A binder for this site had to cover a greasy patch while accommodating the charged groups around it. The target was a MogA/MoaB family molybdenum cofactor biosynthesis protein from an Armatimonadota bacterium, and the binder was a 63-residue minibinder. All structures and binding effects here came from computation rather than measurement.

Target sequence: MIRVGVLSISSRSSRGDAEDAAGQRICALLPPGYCTTVEYSVVPNEVETIRVTLREWAARCDVVLTTGGTGLAANDITPEATRSVLDRECPGIAEAIRASGYARRPHAILSRGLAGTIGSCLVVNLPGGLVGVEEGMEVILPFLAHAVDVVKASGHH

Starting binder: SEEEEREERDIERLIRYARKFREIILAYIEEGGDPESVALYIKLYLELVDYIARRIREFRRRR

Folding the sequences together gives this model.
Amino acid sequence: MIRVGVLSISSRSSRGDAEDAAGQRICALLPPGYCTTVEYSVVPNEVETIRVTLREWAARCDVVLTTGGTGLAANDITPEATRSVLDRECPGIAEAIRASGYARRPHAILSRGLAGTIGSCLVVNLPGGLVGVEEGMEVILPFLAHAVDVVKASGHH
Amino acid sequence: SEEEEREERDIERLIRYARKFREIILAYIEEGGDPESVALYIKLYLELVDYIARRIREFRRRR
């Protein structure tokens, strides 16, 4: 069973000013028995908060999925926070997500999401919004068990 | 209803996940993949199929 952390990055949702629709949708799309959500949080668009959370959760999760903060606005800093803590980047995952999104909506290429590893934990920045989360999950869920297996085999070397 | 339509779409997503995961498992077997990993993936696949079946039964019960 794959242990998943879901991290939603939204200053409005972290203050309670908006529902965390995207993060909750990720949780709803995780099939029981295949995955189990062991961590869920909504955090503001703050680099250090994101970095600390990713590091802490990497010790407890096989996968951390993020949503939010991957666009081109000034406060879209999730990729920078993520890159700063990754041990290895896996650009193919992020490329597949963007390619899937681009096939439906050309503006998906404006997303700056990353993917990679922290130790034996896979980290993936999913697109923001309900549709983006749904499409990103469709791309990654079928490969998740194999990806996690490969990361765990590699992380102890 | 909107709830019924959303549930139907979510079941369809789960079926697509399961189909793709099956394809990945079979390809890994054909490539000579590690038997213990194969056994794990098959177990996870069966859990996913069981979950889909439960969702379908619950959906049809409401109709």

The target's P31 and Y34, in a loop, joined its helical L141, P142, F143 and A145 to form the patch, with R25, E134 and E138 toward one end and H146 and D149 toward the other. Two binder helices met this surface. The first supplied D10, R13 and R16 to the charges and Y17, F21 and I24 to the patch; the second supplied Y41, L44, L48 and Y51. Each mutant carried replacements in the binder and was compared with the working design, the best found up to then.

After Y17F, the predicted affinity for the target was much higher. The tyrosine, on the first helix, had lain against the target's E138 and L141. Phenylalanine kept L141 and reached P31, Y34 and P142. Without a hydroxyl that is costly to strip of water, the ring could probably settle further into the nonpolar patch. This mutant became the working design.

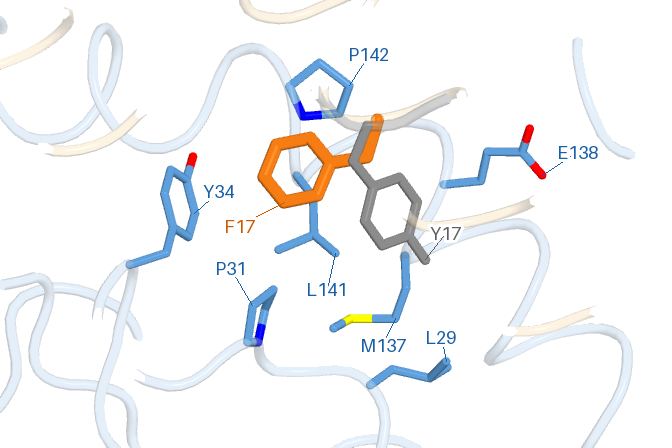
Y17F, with the old side chain gray, the new one orange and target residues, including P31, Y34, L141 and P142, blue. Here and below, any dashes link polar atoms that lie close in one sampled model; the discussion ignores those that don't recur across predictions.

Scoring F21W, Y28M, E47D and L48Y together suggested far poorer binding. The original residues had touched the target's Y34, P142, A145, H146, G33 and P31, but the mutant could not be placed reliably, so its contacts were unknown. Larger rings at 21 and 48 may have crowded the interface. The set was discarded.

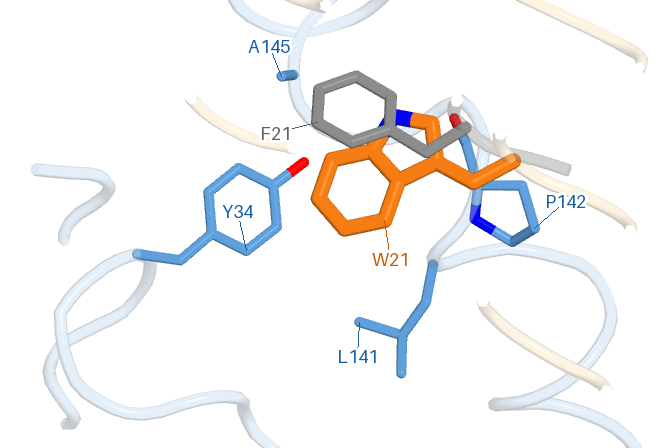
F21W near the target's Y34, L141, P142 and A145.

With F17I, F21M, S37R and L44F, the modelled complex seemed more loosely bound, and none was kept. I17 gave up the target's P31 and Y34 for E138, and M21 lost A145. On the second helix, R37 turned a hydrogen bond with the target's D149 into a salt bridge, and F44 added M1 and A145. These gains apparently failed to offset thinner coverage of the patch, though no single replacement could be blamed.

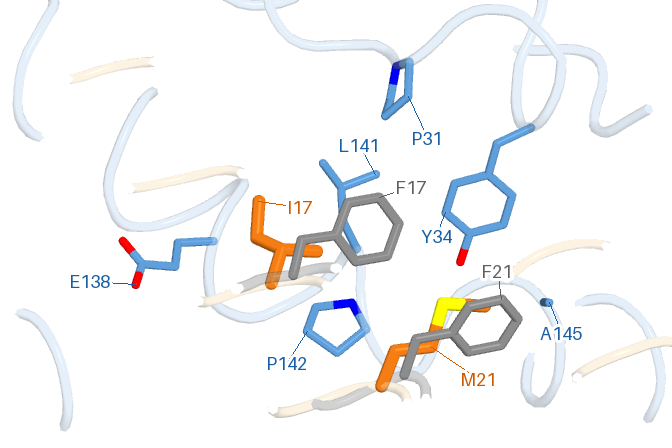
F17I and F21M among the target's P31, Y34, E138, P142 and A145.

After E47N, the computed affinity was higher. The glutamate on the second helix had simply rested against the target's G33, whereas asparagine also made a hydrogen bond to that residue's backbone. Glycine leaves its main chain accessible, and a short, neutral amide plausibly made a better partner for it. N47 joined the working design.

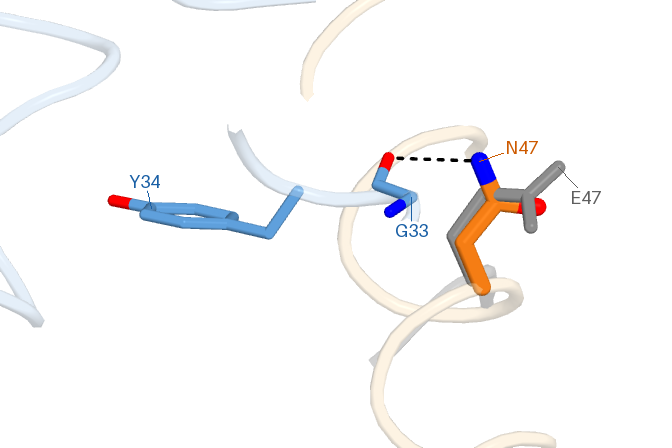
E47N beside the target's G33 and Y34.

Scoring F17M suggested unchanged binding. Methionine touched the same target residues as phenylalanine: P31, Y34, L141 and P142. The position evidently needed nonpolar bulk more than an aromatic ring. With nothing gained, F17 stayed.

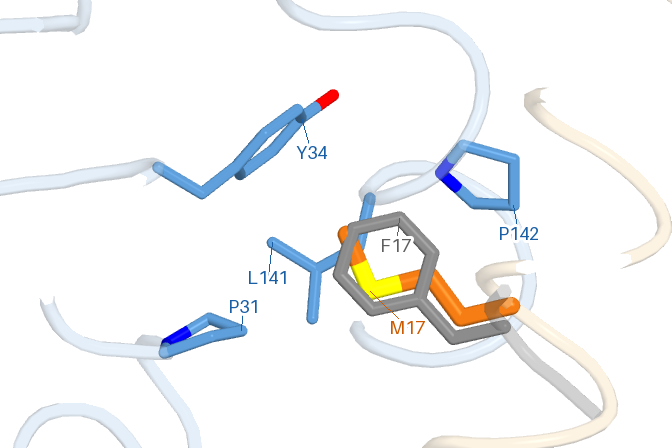
F17M against the target's P31, Y34, L141 and P142.

With E4L, R6Q, F17I and L40R, the modelled complex seemed more tightly bound. L40 had made no lasting contact, but R40 formed a salt bridge from the second helix to the target's D149, while the binder's S37 lost its hydrogen bond there. I17 lay against the target's E138, L141 and P142, and the binder's R13 gained a bridge to E138. Q6 only grazed the target, and position 4 remained out of contact. Better charge pairing was a plausible cause, but the replacements could not be credited separately. All four entered the working design.

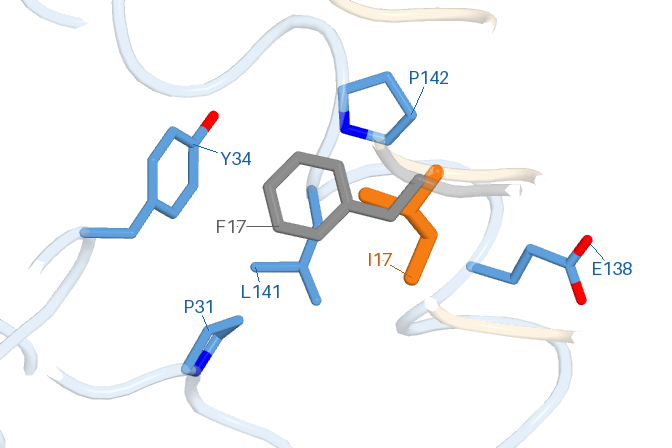
F17I among the target's P31, Y34, E138, L141 and P142.

After R40P, the predicted affinity was lower. The salt bridge to the target's D149 disappeared, and proline offered no contact in its place. This supported a role for the arginine, although proline can also distort a helix. R40 was retained.

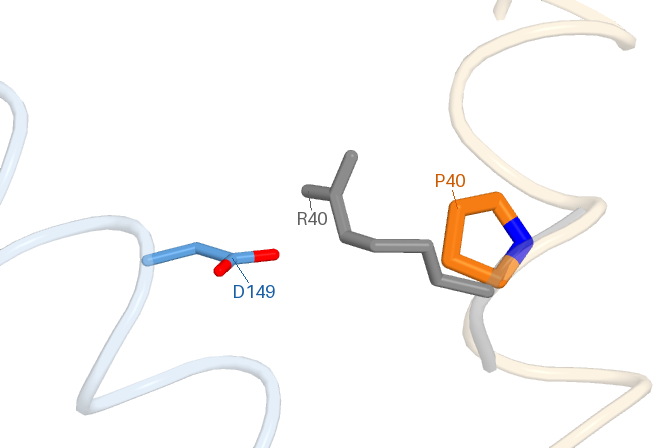
R40P near the target's D149.

Scoring Y28Q suggested much the same binding. The tyrosine, late in the first helix, had leaned on the target's H146, which glutamine merely brushed; meanwhile the binder's S37 regained its hydrogen bond to the target's D149. Either the ring contributed little or the changes cancelled. Y28 remained.

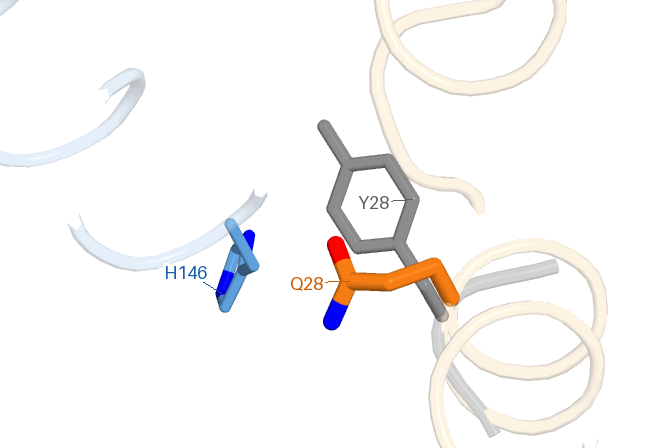
Y28Q beside the target's H146.

With K20P, F21M, Y41F and N47Y, the modelled complex seemed far more loosely bound. F41 still covered the target's A145, H146 and D149 but, lacking a hydroxyl, lost the hydrogen bonds to H146 and D149. Y47 touched P32 and G33 without the backbone hydrogen bond, and M21 again lost A145. P20 still met P142 but risked kinking the first helix. Any of these could have contributed, and the mutant was dropped.

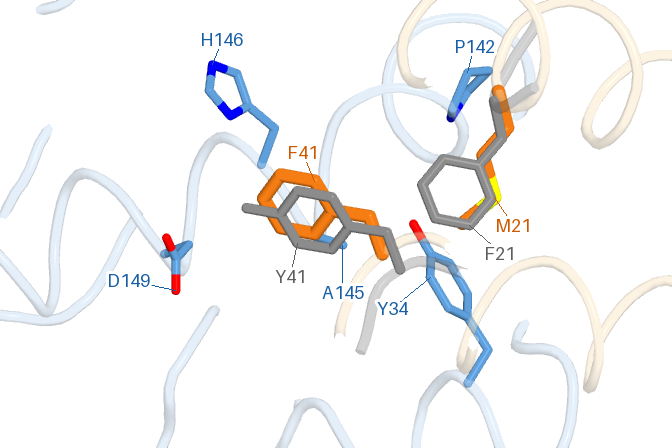
Y41F and F21M with the target's Y34, P142, A145, H146 and D149.

After R13K, the computed affinity was lower. The arginine on the first helix had bridged both E134 and E138 of the target, despite the nearby positive charge of R25. Lysine held only E138. Since the charge was conserved, the loss probably reflected the broad guanidinium group's ability to span neighbouring carboxylates. R13 stayed.

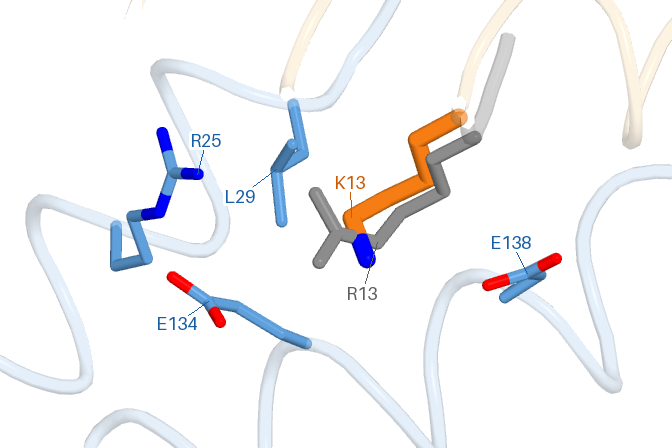
R13K near the target's R25, E134 and E138.

Scoring Q6A, D10L, L44E and N47I suggested much poorer binding, and the set was rejected. L10 traded a salt bridge with the target's R25 for contact with L29, and I47 touched G33 and Y34 but had no amide to offer the backbone. E44 put a carboxylate against the Y34 ring, where leucine had been, while A6 lost only glancing contacts. Polar and nonpolar groups thus appeared mismatched in several places.

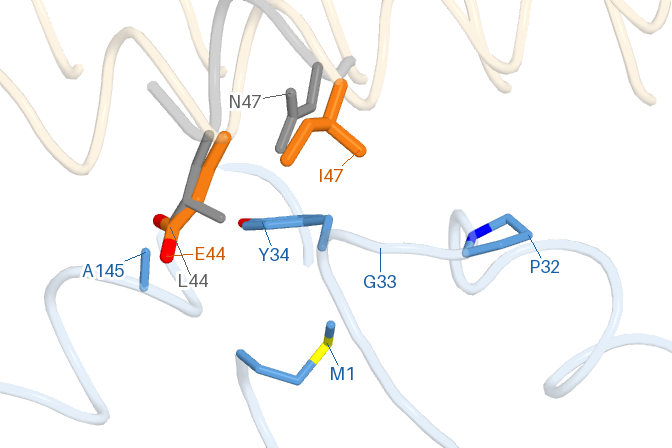
N47I and L44E around the target's P32, G33, Y34 and A145.

With R13W, R16N, L44R and L48I, the modelled complex seemed much more loosely bound. W13 spread over the target's L29, M137, E138 and L141 and hydrogen-bonded to the E134 backbone, but the arginine's salt bridges were gone. N16 reduced another bridge to E138 to a hydrogen bond, though the binder's K20 now paired with that glutamate. R44 brought charge against the target's I2, Y34 and A145, and I48 shifted from P31 to Y34. The added contact apparently could not repay the chemical mismatch, and nothing was kept.

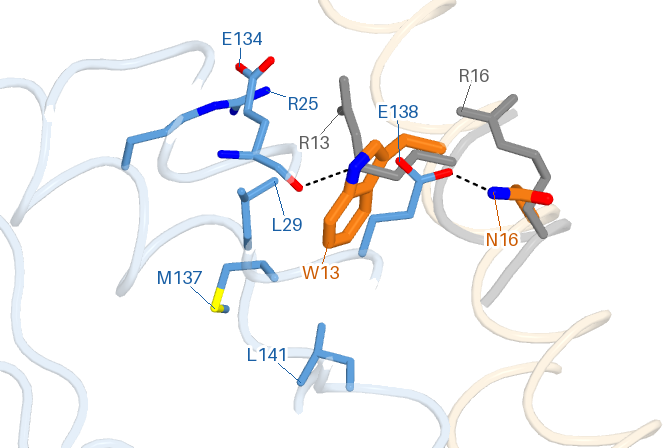
R13W and R16N with the target's L29, E134, M137, E138 and L141.

After R13L, I17M, I24V and Y28F, the predicted affinity was lower. L13 only skimmed the target glutamates that arginine had bridged. M17 exchanged the target's E138 for P31 and Y34, V24 kept F143 but lost P142, and F28 kept H146. Given the result with lysine, position 13 was the likeliest cause. The working design stood.

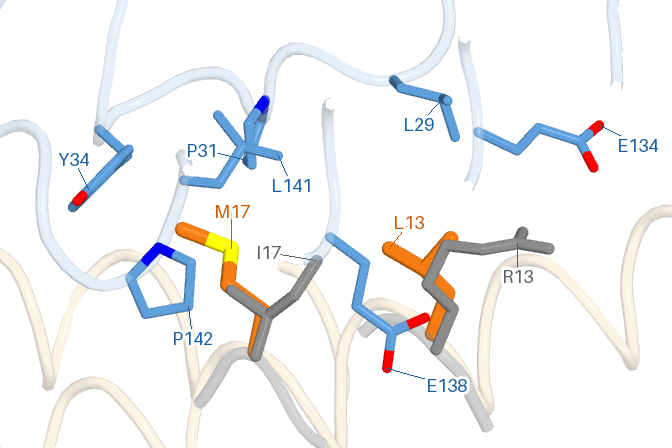
I17M and R13L with the target's P31, Y34, E134, E138, L141 and P142.

Scoring D10E, R13K, I24A and Y28F suggested far poorer binding. E10 preserved the bridge to the target's R25, and F28 still met H146. K13 again held just one glutamate, this time E134, while the small A24 lost F143 and scarcely reached P142. Weaker charge pairing and a gap over the patch may have compounded each other. These replacements were set aside.

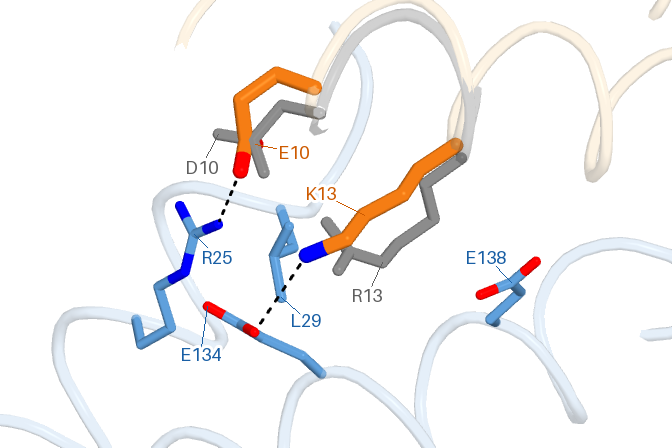
R13K and D10E near the target's R25, E134 and E138.

With I17M, A27E, Y28F and V38A, the modelled complex seemed just as tightly bound. M17 again reached the target's P31 and Y34 in place of E138, and F28 stayed against H146. Positions 27 and 38 had no lasting contact before or after. The result fitted a tolerance for different nonpolar shapes at 17, but left the working design unchanged.

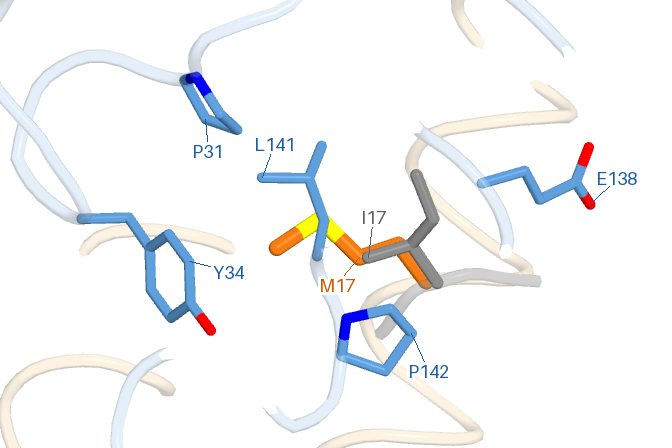
I17M among the target's P31, Y34, E138, L141 and P142.

After Y28F alone, the computed affinity was about the same. Both rings rested against the target's H146, and the tyrosine had shown no hydrogen bond to it, so its hydroxyl appeared dispensable. The replacement was not adopted.

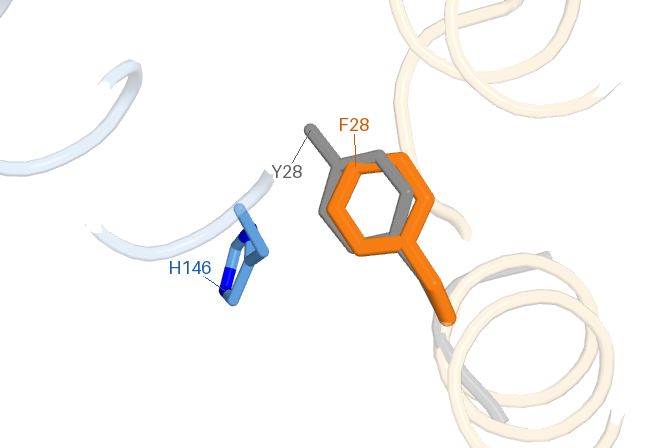
Y28F beside the target's H146.

Scoring I24V alone suggested unchanged binding. Valine, shorter by one carbon, let go of the target's P142 but still touched F143. A branched nonpolar side chain reaching that ring was apparently enough. I24 was left in place.

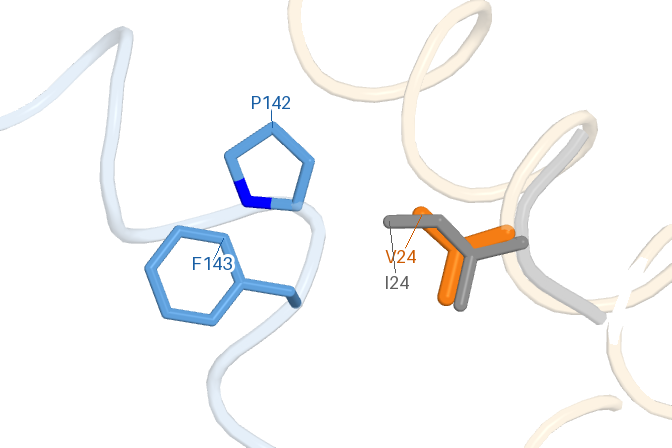
I24V against the target's P142 and F143.

With D10F, R16K, K20Y and I24V, the modelled complex seemed far more loosely bound, and the mutant was rejected. F10 lay against the target's A28 and L29, abandoning the salt bridge to R25. K16 still paired with the target's E138 but came near the like-charged R104. Y20 and V24 maintained the earlier contacts, while the binder's F21 lost the target's A145. As valine alone had been tolerated, suspicion fell on the other replacements, especially the loss of the aspartate.

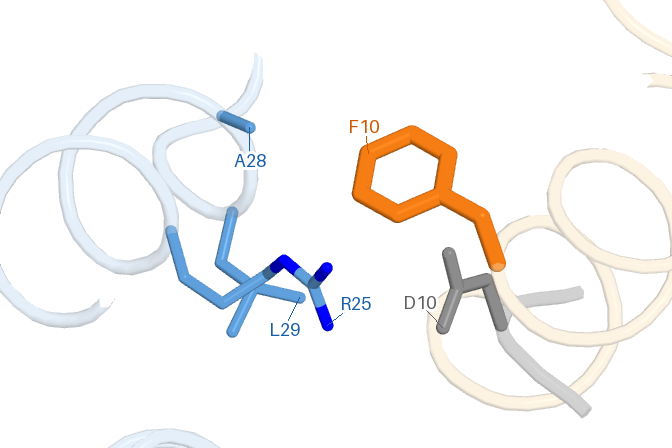
D10F near the target's R25, A28 and L29.

The best design overall was therefore the one that emerged from the sixth mutant, differing from the start by E4L, R6Q, Y17I, L40R and E47N. It was predicted to bind much better than the starting binder, and its interface was modelled with confidence.

Final binder: SEELEQEERDIERLIRIARKFREIILAYIEEGGDPESVARYIKLYLNLVDYIARRIREFRRRR

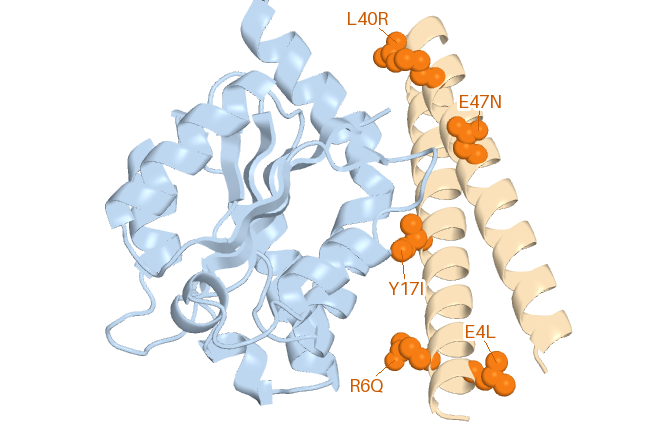
The whole final complex, with the target pale blue, the binder pale orange and side chains differing from the start as orange spheres.

For this target, the predictions favored a nonpolar centre flanked by matched polar groups. Binder position 17 suited phenylalanine, methionine or, in combination, isoleucine against the target's L141 and P142. Position 24 accepted isoleucine or valine against F143, while position 28 was permissive. Around the centre, the favored residues were arginine at 13 to span the target's E134 and E138, arginine at 40 for D149, and asparagine at 47 for the G33 backbone.

Evidence from combined replacements, and hence less certain, favored keeping the binder's F21, L44 and L48 over the patch, D10 opposite the target's R25, R16 opposite E138, and the Y41 hydroxyl toward H146 and D149. The predictions argued against proline within the helices, charged side chains at 44 against the target's Y34, and exchanging a salt bridge for hydrophobic bulk, even where the new side chain touched more of the target.